# Antibody mutations at the surface of a PhoU domain-containing protein

The antibody Fv covers a mostly helical surface, a mix of leucines and charged side chains, on a PhoU domain-containing protein from a marine sediment metagenome. All structures and changes in binding here come from computation, not measurement.

Target: MAGNTRGKLKEHLEGIHRNFDWVLDHVSKSLTLIDDKKPDLSEALLSLGQAVEELDKLTKEIYLKI

Starting design: VH: QVQLVQSGAEVKKPGSSVKVSCKASGYAFSVYVTSWVRQAPGQGLEWIGGILEKRGIVNYNAKFQGRVTITVDKSTTTAYMELSSLRSEDTAVYFCARDLKLFTPSDLDVWGQGTTVTVSS VL: DIQMTQSPSSLSASVGDRVTITCKASQSINIDLAWYQQKPGKAPKFLIYATAFLASGVPDRFSGSGSGTDFTLTISSLQPEDFATYFCQQYDSLPLTFGQGTKLEIK

A model of the two together, with the target as the first chain:
Amino acid sequence: MAGNTRGKLKEHLEGIHRNFDWVLDHVSKSLTLIDDKKPDLSEALLSLGQAVEELDKLTKEIYLKI
Amino acid sequence: QVQLVQSGAEVKKPGSSVKVSCKASGYAFSVYVTSWVRQAPGQGLEWIGGILEKRGIVNYNAKFQGRVTITVDKSTTTAYMELSSLRSEDTAVYFCARDLKLFTPSDLDVWGQGTTVTVSS
Amino acid sequence: DIQMTQSPSSLSASVGDRVTITCKASQSINIDLAWYQQKPGKAPKFLIYATAFLASGVPDRFSGSGSGTDFTLTISSLQPEDFATYFCQQYDSLPLTFGQGTKLEIK
């Protein structure tokens, strides 16, 4: 893979990882606001956070292969 | 902002119990695992167990199963680790730490300052 | 239980040196490997996660590499504040396990 292309791919994967970190930060802050008040919403947000963590792991695996 | 503050040092006799506290602040305590790790003098790090309050899940290292109880007080965002039937080999610094991942014991991104437990005759 | 074996157990180096510490897992842990730095009397400090990703605020002279069973931590140009003990940790499966540590001393 050409050096310019590889460098640009790494930059975009870093961006994807960073965006998932921001999503998880928002999930954590939302869970703080809800506290114990809305258990069904809390479970939905927790499930969303777990799914995002799995996507982020895939992102990191791809990044490490480049 | 994210902070774990532990209770003070303890001196204990063999056969007794110790209960160490870990006060969390600045994050959604109930949805992160709180892990306990110890370090004997001049030794490495040993994971004791972890608790996820939101789902009521506690995992223990089998080495400590039967002697350790990890609990939380949600109202004070405080985790506790109680180790019973203390022996001199239990002399160590005991740390609490927050796991980075939600729901799963993982890498430990924030650590308490440590609590020294000394077990001696 | 997954055993984590670090080498060397200790090393001496000078400011400006390039240092490499290795960590070997007894079975594959994929990329689920963290590194910690610990100074005497202090709690461990989170340094690297997922093999190669730097924790917030960690200088880029620190890098990690590896996959599966064989992992390395590299410090490209040692600074005075880097003299500490370094631990690897796997989080692929329970119980979480740590390497025995590598003490990095000033020469």

Numbering is sequential along each chain. Each mutant is made from and compared with the running best, initially the starting design.

## Tryptophan in place of heavy-chain Leu100

Leu100, in CDR-H3, only grazes target Glu53. Tryptophan leaves predicted affinity about the same and is not kept. Its ring rests against target Leu24, apparently for little net gain.

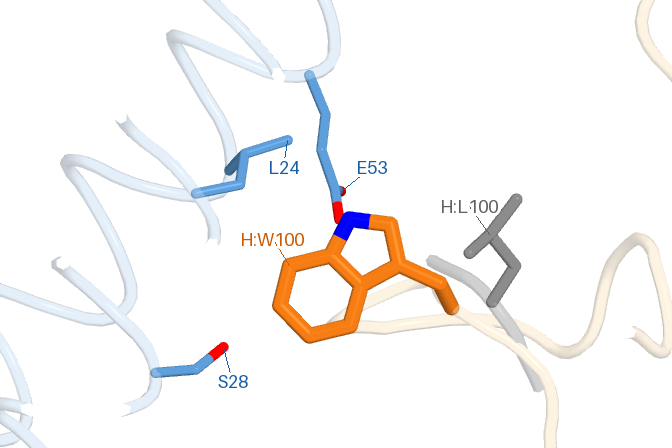
Tryptophan (orange) in place of heavy-chain Leu100 (gray), with target Leu24, Ser28 and Glu53 (blue). Dashes in these pictures mark polar contacts in a single prediction; the text counts only contacts that most of the models share.

## Lysine in place of heavy-chain Val31

Val31, in CDR-H1, lies against target Leu31 and Leu46. The lysine mutant is a poorer predicted binder. Its pose is uncertain, but a charge probably suits these leucines badly.

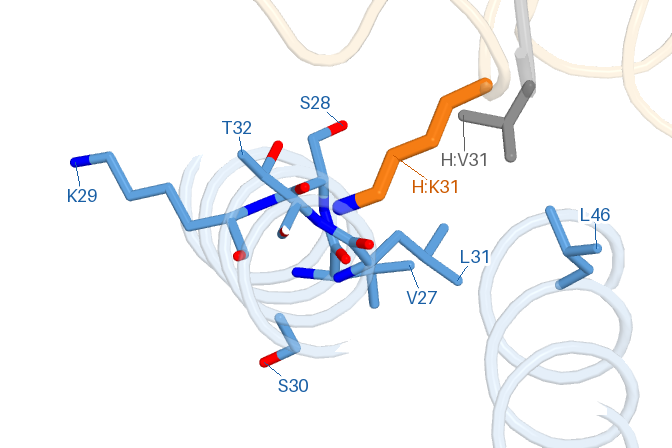
Lysine in place of heavy-chain Val31, overlaid on the earlier pose near target Leu31 and Leu46.

## Arginines in place of heavy-chain Lys54 and light-chain Ile31

Lys54, in CDR-H2, touches target Leu46, while Ile31, in CDR-L1, meets target Lys60, Glu61 and Leu64. With both replaced, predicted affinity decreases sharply. No reliable pose emerges, and neither mutation can be blamed alone.

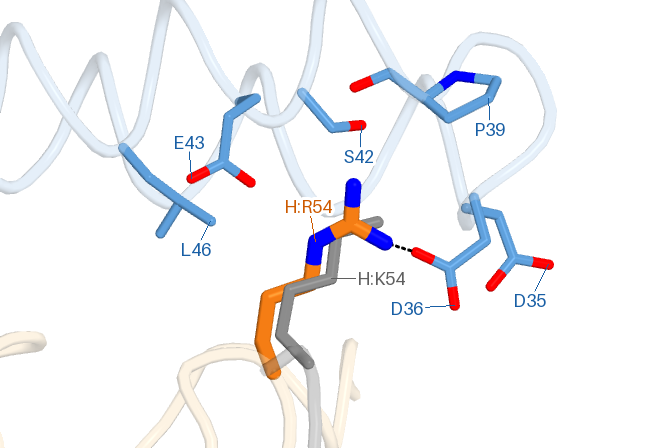
Arginine in place of heavy-chain Lys54, with target Asp36, Glu43 and Leu46.

## Isoleucine in place of heavy-chain Leu102

Leu102, in CDR-H3, leans on target Glu53 and forms a backbone hydrogen bond to it. The predicted effect is neutral, so leucine stays. Isoleucine packs against target Gly49 and retains the bond, which may explain the tolerance.

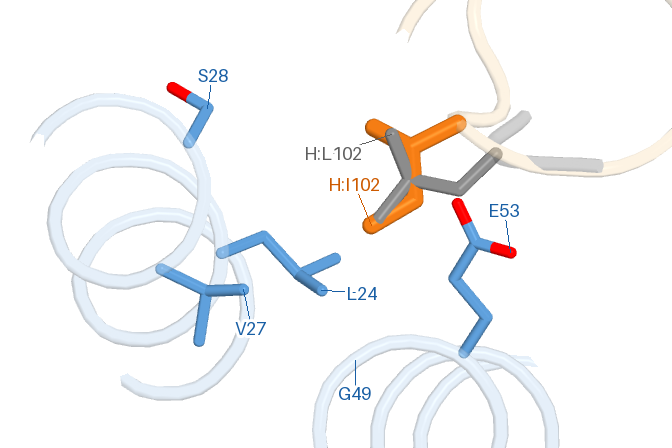
Isoleucine in place of heavy-chain Leu102, with target Gly49 and Glu53.

## Isoleucine in place of light-chain Thr51

Thr51, in CDR-L2, scarcely reaches target Leu64. Isoleucine is computed to be favorable and enters the running best. It packs against Leu64, and light-chain Ile31 gains contact with target Lys57. A larger, wholly nonpolar side chain probably covers the leucine better.

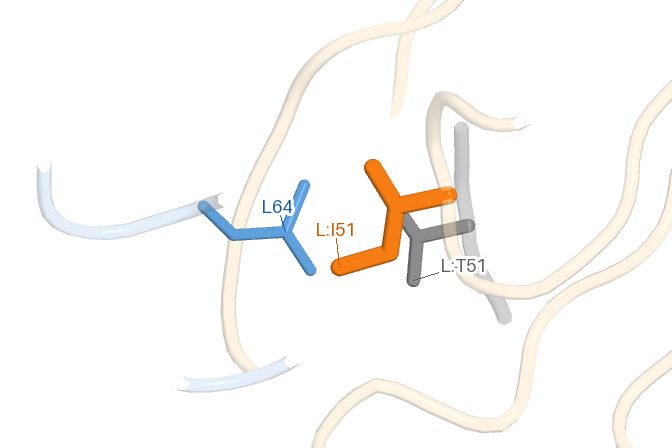
Isoleucine in place of light-chain Thr51, with target Leu64.

## Glycine in place of light-chain Ala52

Neighboring Ala52 brushes target Leu64. With glycine, the modelled interaction gets weaker. The marginal contact persists and heavy-chain Lys101 gains one with target Glu53, so contacts do not explain the decline. Added loop flexibility might.

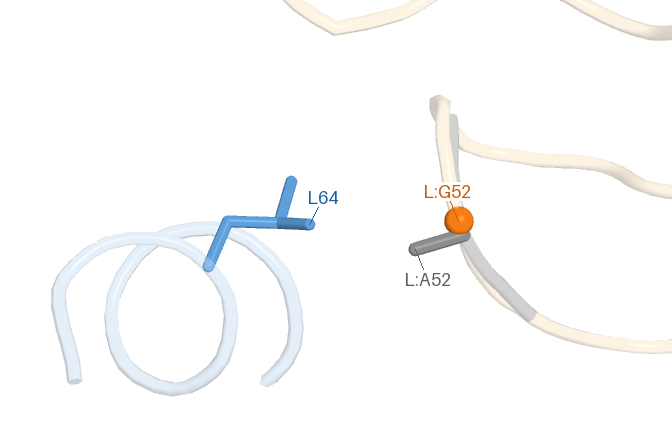
Glycine in place of light-chain Ala52, with target Leu64.

## Leucines in place of heavy-chain Lys54 and Arg55

In the running best, Lys54 hydrogen-bonds to the backbone of target Asp35, while Arg55 forms a salt bridge with target Glu43 and touches Leu46. The predicted effect of the pair is negative. Both leucines only skim the target, suggesting that this acidic patch prefers polar, positive partners.

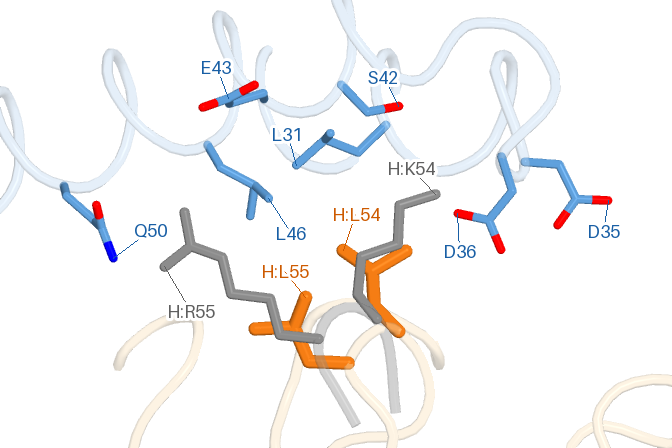
Leucines in place of heavy-chain Lys54 and Arg55, with target Asp35, Asp36, Glu43 and Leu46.

## Valine in place of light-chain Ile31

Ile31 now contacts target Lys57, Lys60, Glu61 and Leu64. Predicted affinity decreases with valine. The Lys60 contact disappears, probably because valine is one carbon smaller.

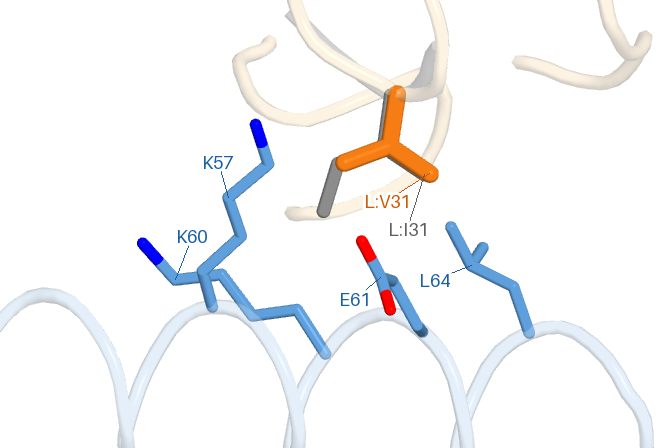
Valine in place of light-chain Ile31, with target Lys57, Lys60, Glu61 and Leu64.

## Methionine in place of light-chain Ile31

The same isoleucine spans the target helix from Lys57 to Leu64. Methionine is computed to be strongly unfavorable. It keeps the other contacts but loses Lys57, and the salt bridge from light-chain Asp32 to that lysine also breaks. An unbranched, flexible side chain may support this arrangement poorly.

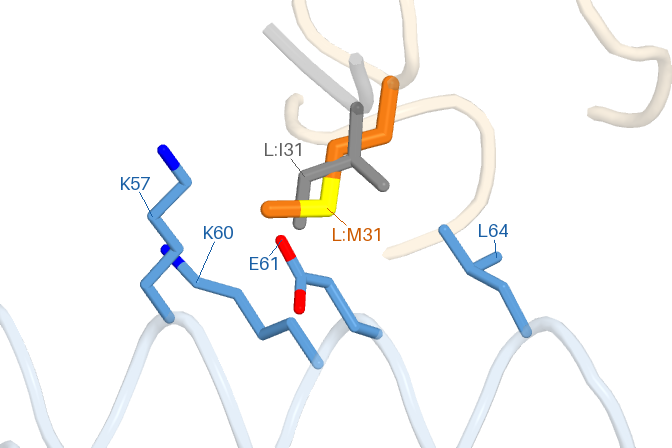
Methionine in place of light-chain Ile31, with target Lys57, Lys60, Glu61 and Leu64.

## Tyrosine in place of light-chain Ala52

Ala52 sits just within reach of target Leu64. Tyrosine makes a far poorer predicted binder. It touches target Tyr63 and Leu64 and hydrogen-bonds to the backbone of Lys60 and Leu64, but light-chain Ile31 loses target Lys57 and light-chain Phe53 loses Leu64. The bulky ring seems to gain contacts at its neighbors' expense.

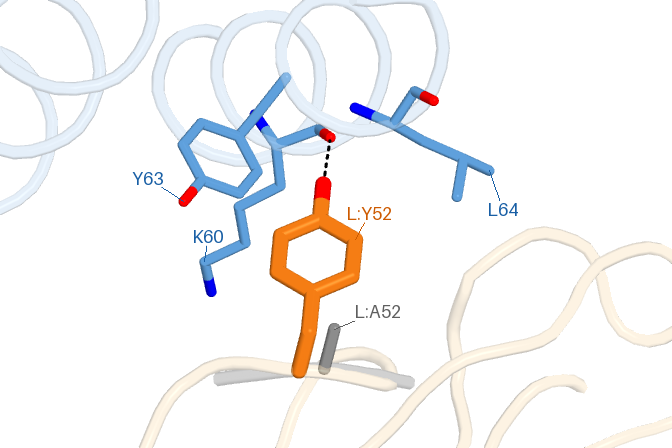
Tyrosine in place of light-chain Ala52, with target Lys60, Tyr63 and Leu64.

## Tyrosine in place of heavy-chain Arg55

Arg55 pairs with target Glu43 and rests on Leu46. The mutation is computed to be unfavorable. Tyrosine keeps the leucine contact, but the salt bridge goes, as does the bond from heavy-chain Lys54 to target Asp35. Positive charge again appears useful here.

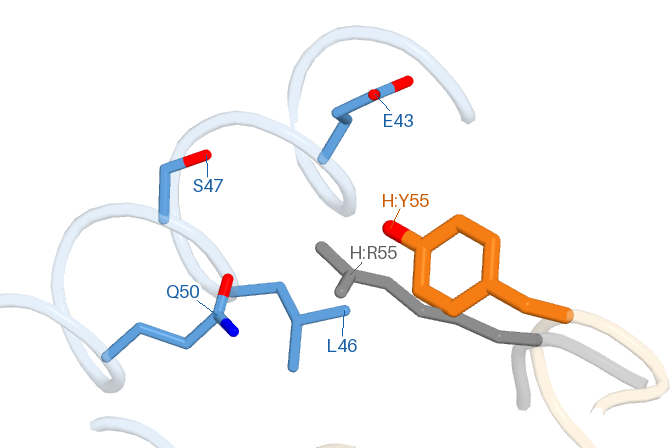
Tyrosine in place of heavy-chain Arg55, with target Glu43 and Leu46.

## Asparagine in place of light-chain Phe53

Phe53, in CDR-L2, nestles among target His17, Lys60, Tyr63 and Leu64. The modelled interaction gets much weaker with asparagine. The mutant cannot be placed reliably, but a small amide is unlikely to replace the ring's broad packing.

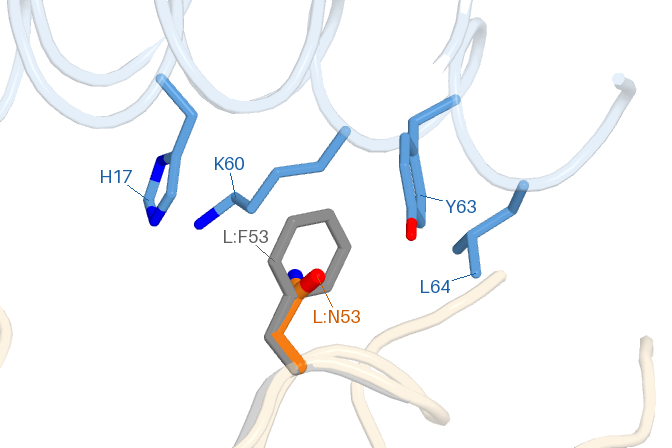
Asparagine in place of light-chain Phe53, overlaid on the earlier pose near target His17, Lys60, Tyr63 and Leu64.

## Valine and glutamate in place of light-chain Ile31 and Asp32

Both original residues engage target Lys57, Ile31 by packing and Asp32 by a salt bridge. Predicted affinity decreases for the double mutant. Glutamate preserves the bridge, but valine loses target Lys57 and Lys60, and light-chain Phe53 loses target Leu64. Valine alone fares similarly, so glutamate is not clearly at fault.

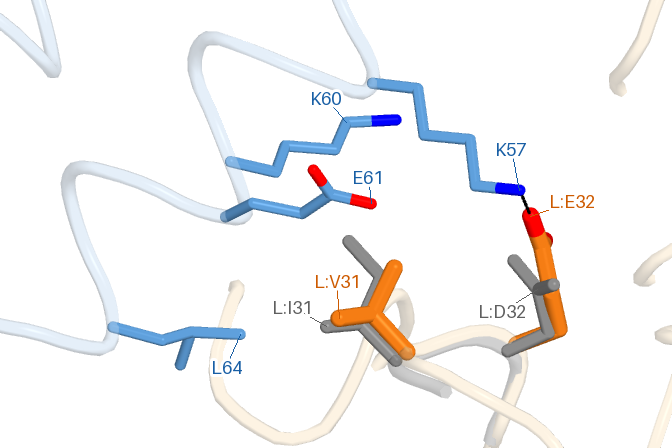
Valine and glutamate in place of light-chain Ile31 and Asp32, with target Lys57, Lys60, Glu61 and Leu64.

## Lysine in place of heavy-chain Leu100, aspartate in place of light-chain Asn30

Neither original residue touches the target consistently in the running best. The predicted effect is positive, and both mutations are carried forward. Lys100 forms a salt bridge with target Asp21, and Asp30 forms one with target Lys57, despite the like charge of nearby Glu61. Charge pairing probably helps, though the two contributions cannot be separated.

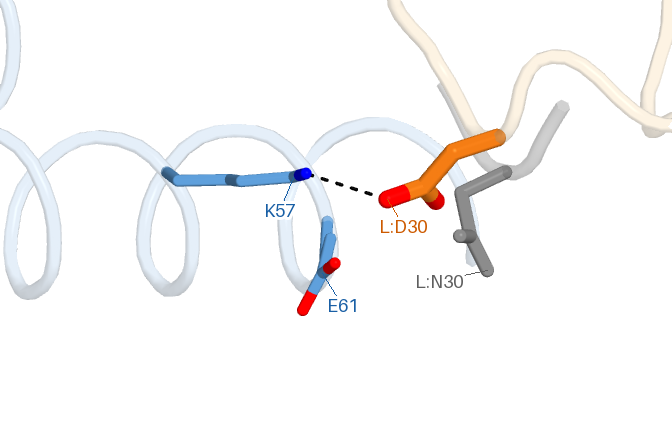
Aspartate in place of light-chain Asn30, with target Lys57 and Glu61.

## Threonine in place of heavy-chain Val31

Val31 now touches target Ser28 and Leu31. Predicted affinity is essentially unchanged with threonine, and valine stays. Threonine keeps the Leu31 contact and hydrogen-bonds to Ser28, perhaps just repaying the cost of burying its hydroxyl.

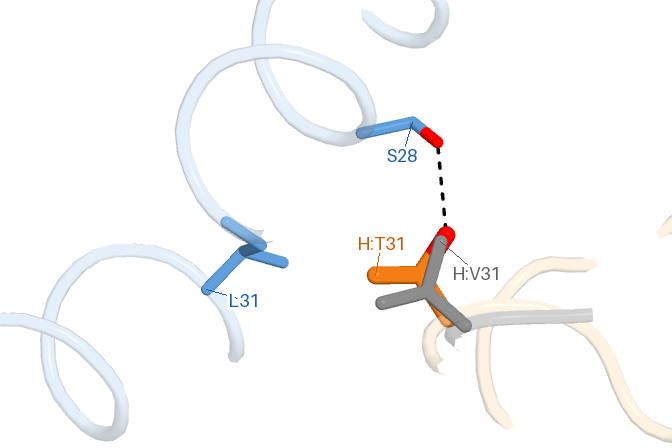
Threonine in place of heavy-chain Val31, with target Ser28 and Leu31.

## Alanine in place of heavy-chain Phe103

Phe103, in CDR-H3, lies against target Leu31 and Leu46. With alanine the modelled interaction gets stronger, and this mutant becomes the running best. Alanine still touches Leu46, while CDR-H1 trades some earlier packing for new contacts: heavy-chain Ala28 meets target Leu31 and forms a backbone hydrogen bond to Thr32, and heavy-chain Tyr32 hydrogen-bonds to target Ser28. Removing the ring may let that loop settle more favorably.

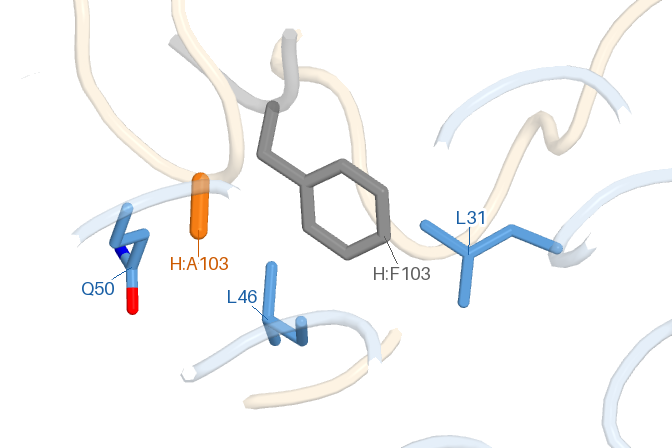
Alanine in place of heavy-chain Phe103, with target Leu31, Leu46 and Gln50.

## The resulting design and the target's preferences

The best design overall carries heavy-chain Lys100 and Ala103 with light-chain Asp30 and Ile51. It is a far better predicted binder than the start, and its interface is modelled with confidence.

Final design: VH: QVQLVQSGAEVKKPGSSVKVSCKASGYAFSVYVTSWVRQAPGQGLEWIGGILEKRGIVNYNAKFQGRVTITVDKSTTTAYMELSSLRSEDTAVYFCARDKKLATPSDLDVWGQGTTVTVSS VL: DIQMTQSPSSLSASVGDRVTITCKASQSIDIDLAWYQQKPGKAPKFLIYAIAFLASGVPDRFSGSGSGTDFTLTISSLQPEDFATYFCQQYDSLPLTFGQGTKLEIK

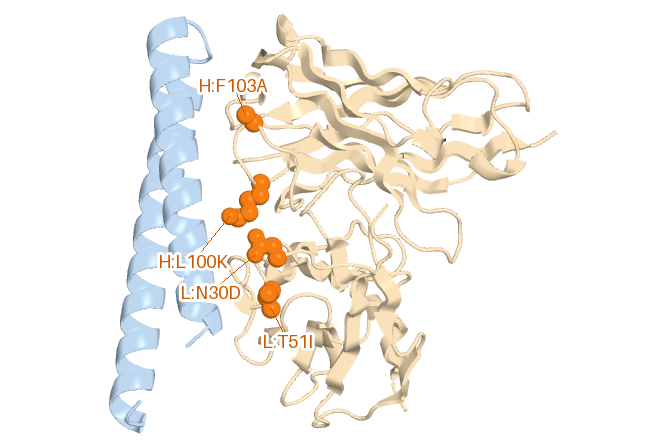
The final complex, with the target pale blue, the binder pale orange and the mutated side chains as orange spheres.

In the light chain, the predictions favor closely fitted nonpolar side chains around target Leu64: isoleucines at 31 and 51 and phenylalanine at 53, with alanine at 52. Aspartates at 30 and 32 complement target Lys57, and framework Tyr49 hydrogen-bonds to target His17 and Asp21.

In the heavy chain, they favor positive residues facing target Asp36 and Glu43, supplied by Lys54, Arg55 and framework Lys74. Small side chains at 31 and 103 suit target Leu46, while leucine or isoleucine at 102 maintains a backbone bond to target Glu53. Heavy-chain Lys100 is less certain, since it is tested only alongside light-chain Asp30 and its salt bridge is absent from the final model.

The predictions argue against lysine at heavy-chain 31, neutralizing heavy-chain 55, reshaping light-chain Ile31, glycine or tyrosine at light-chain 52, and a small polar residue at light-chain 53. They favor side chains that fit with their neighbors over those that simply add contacts.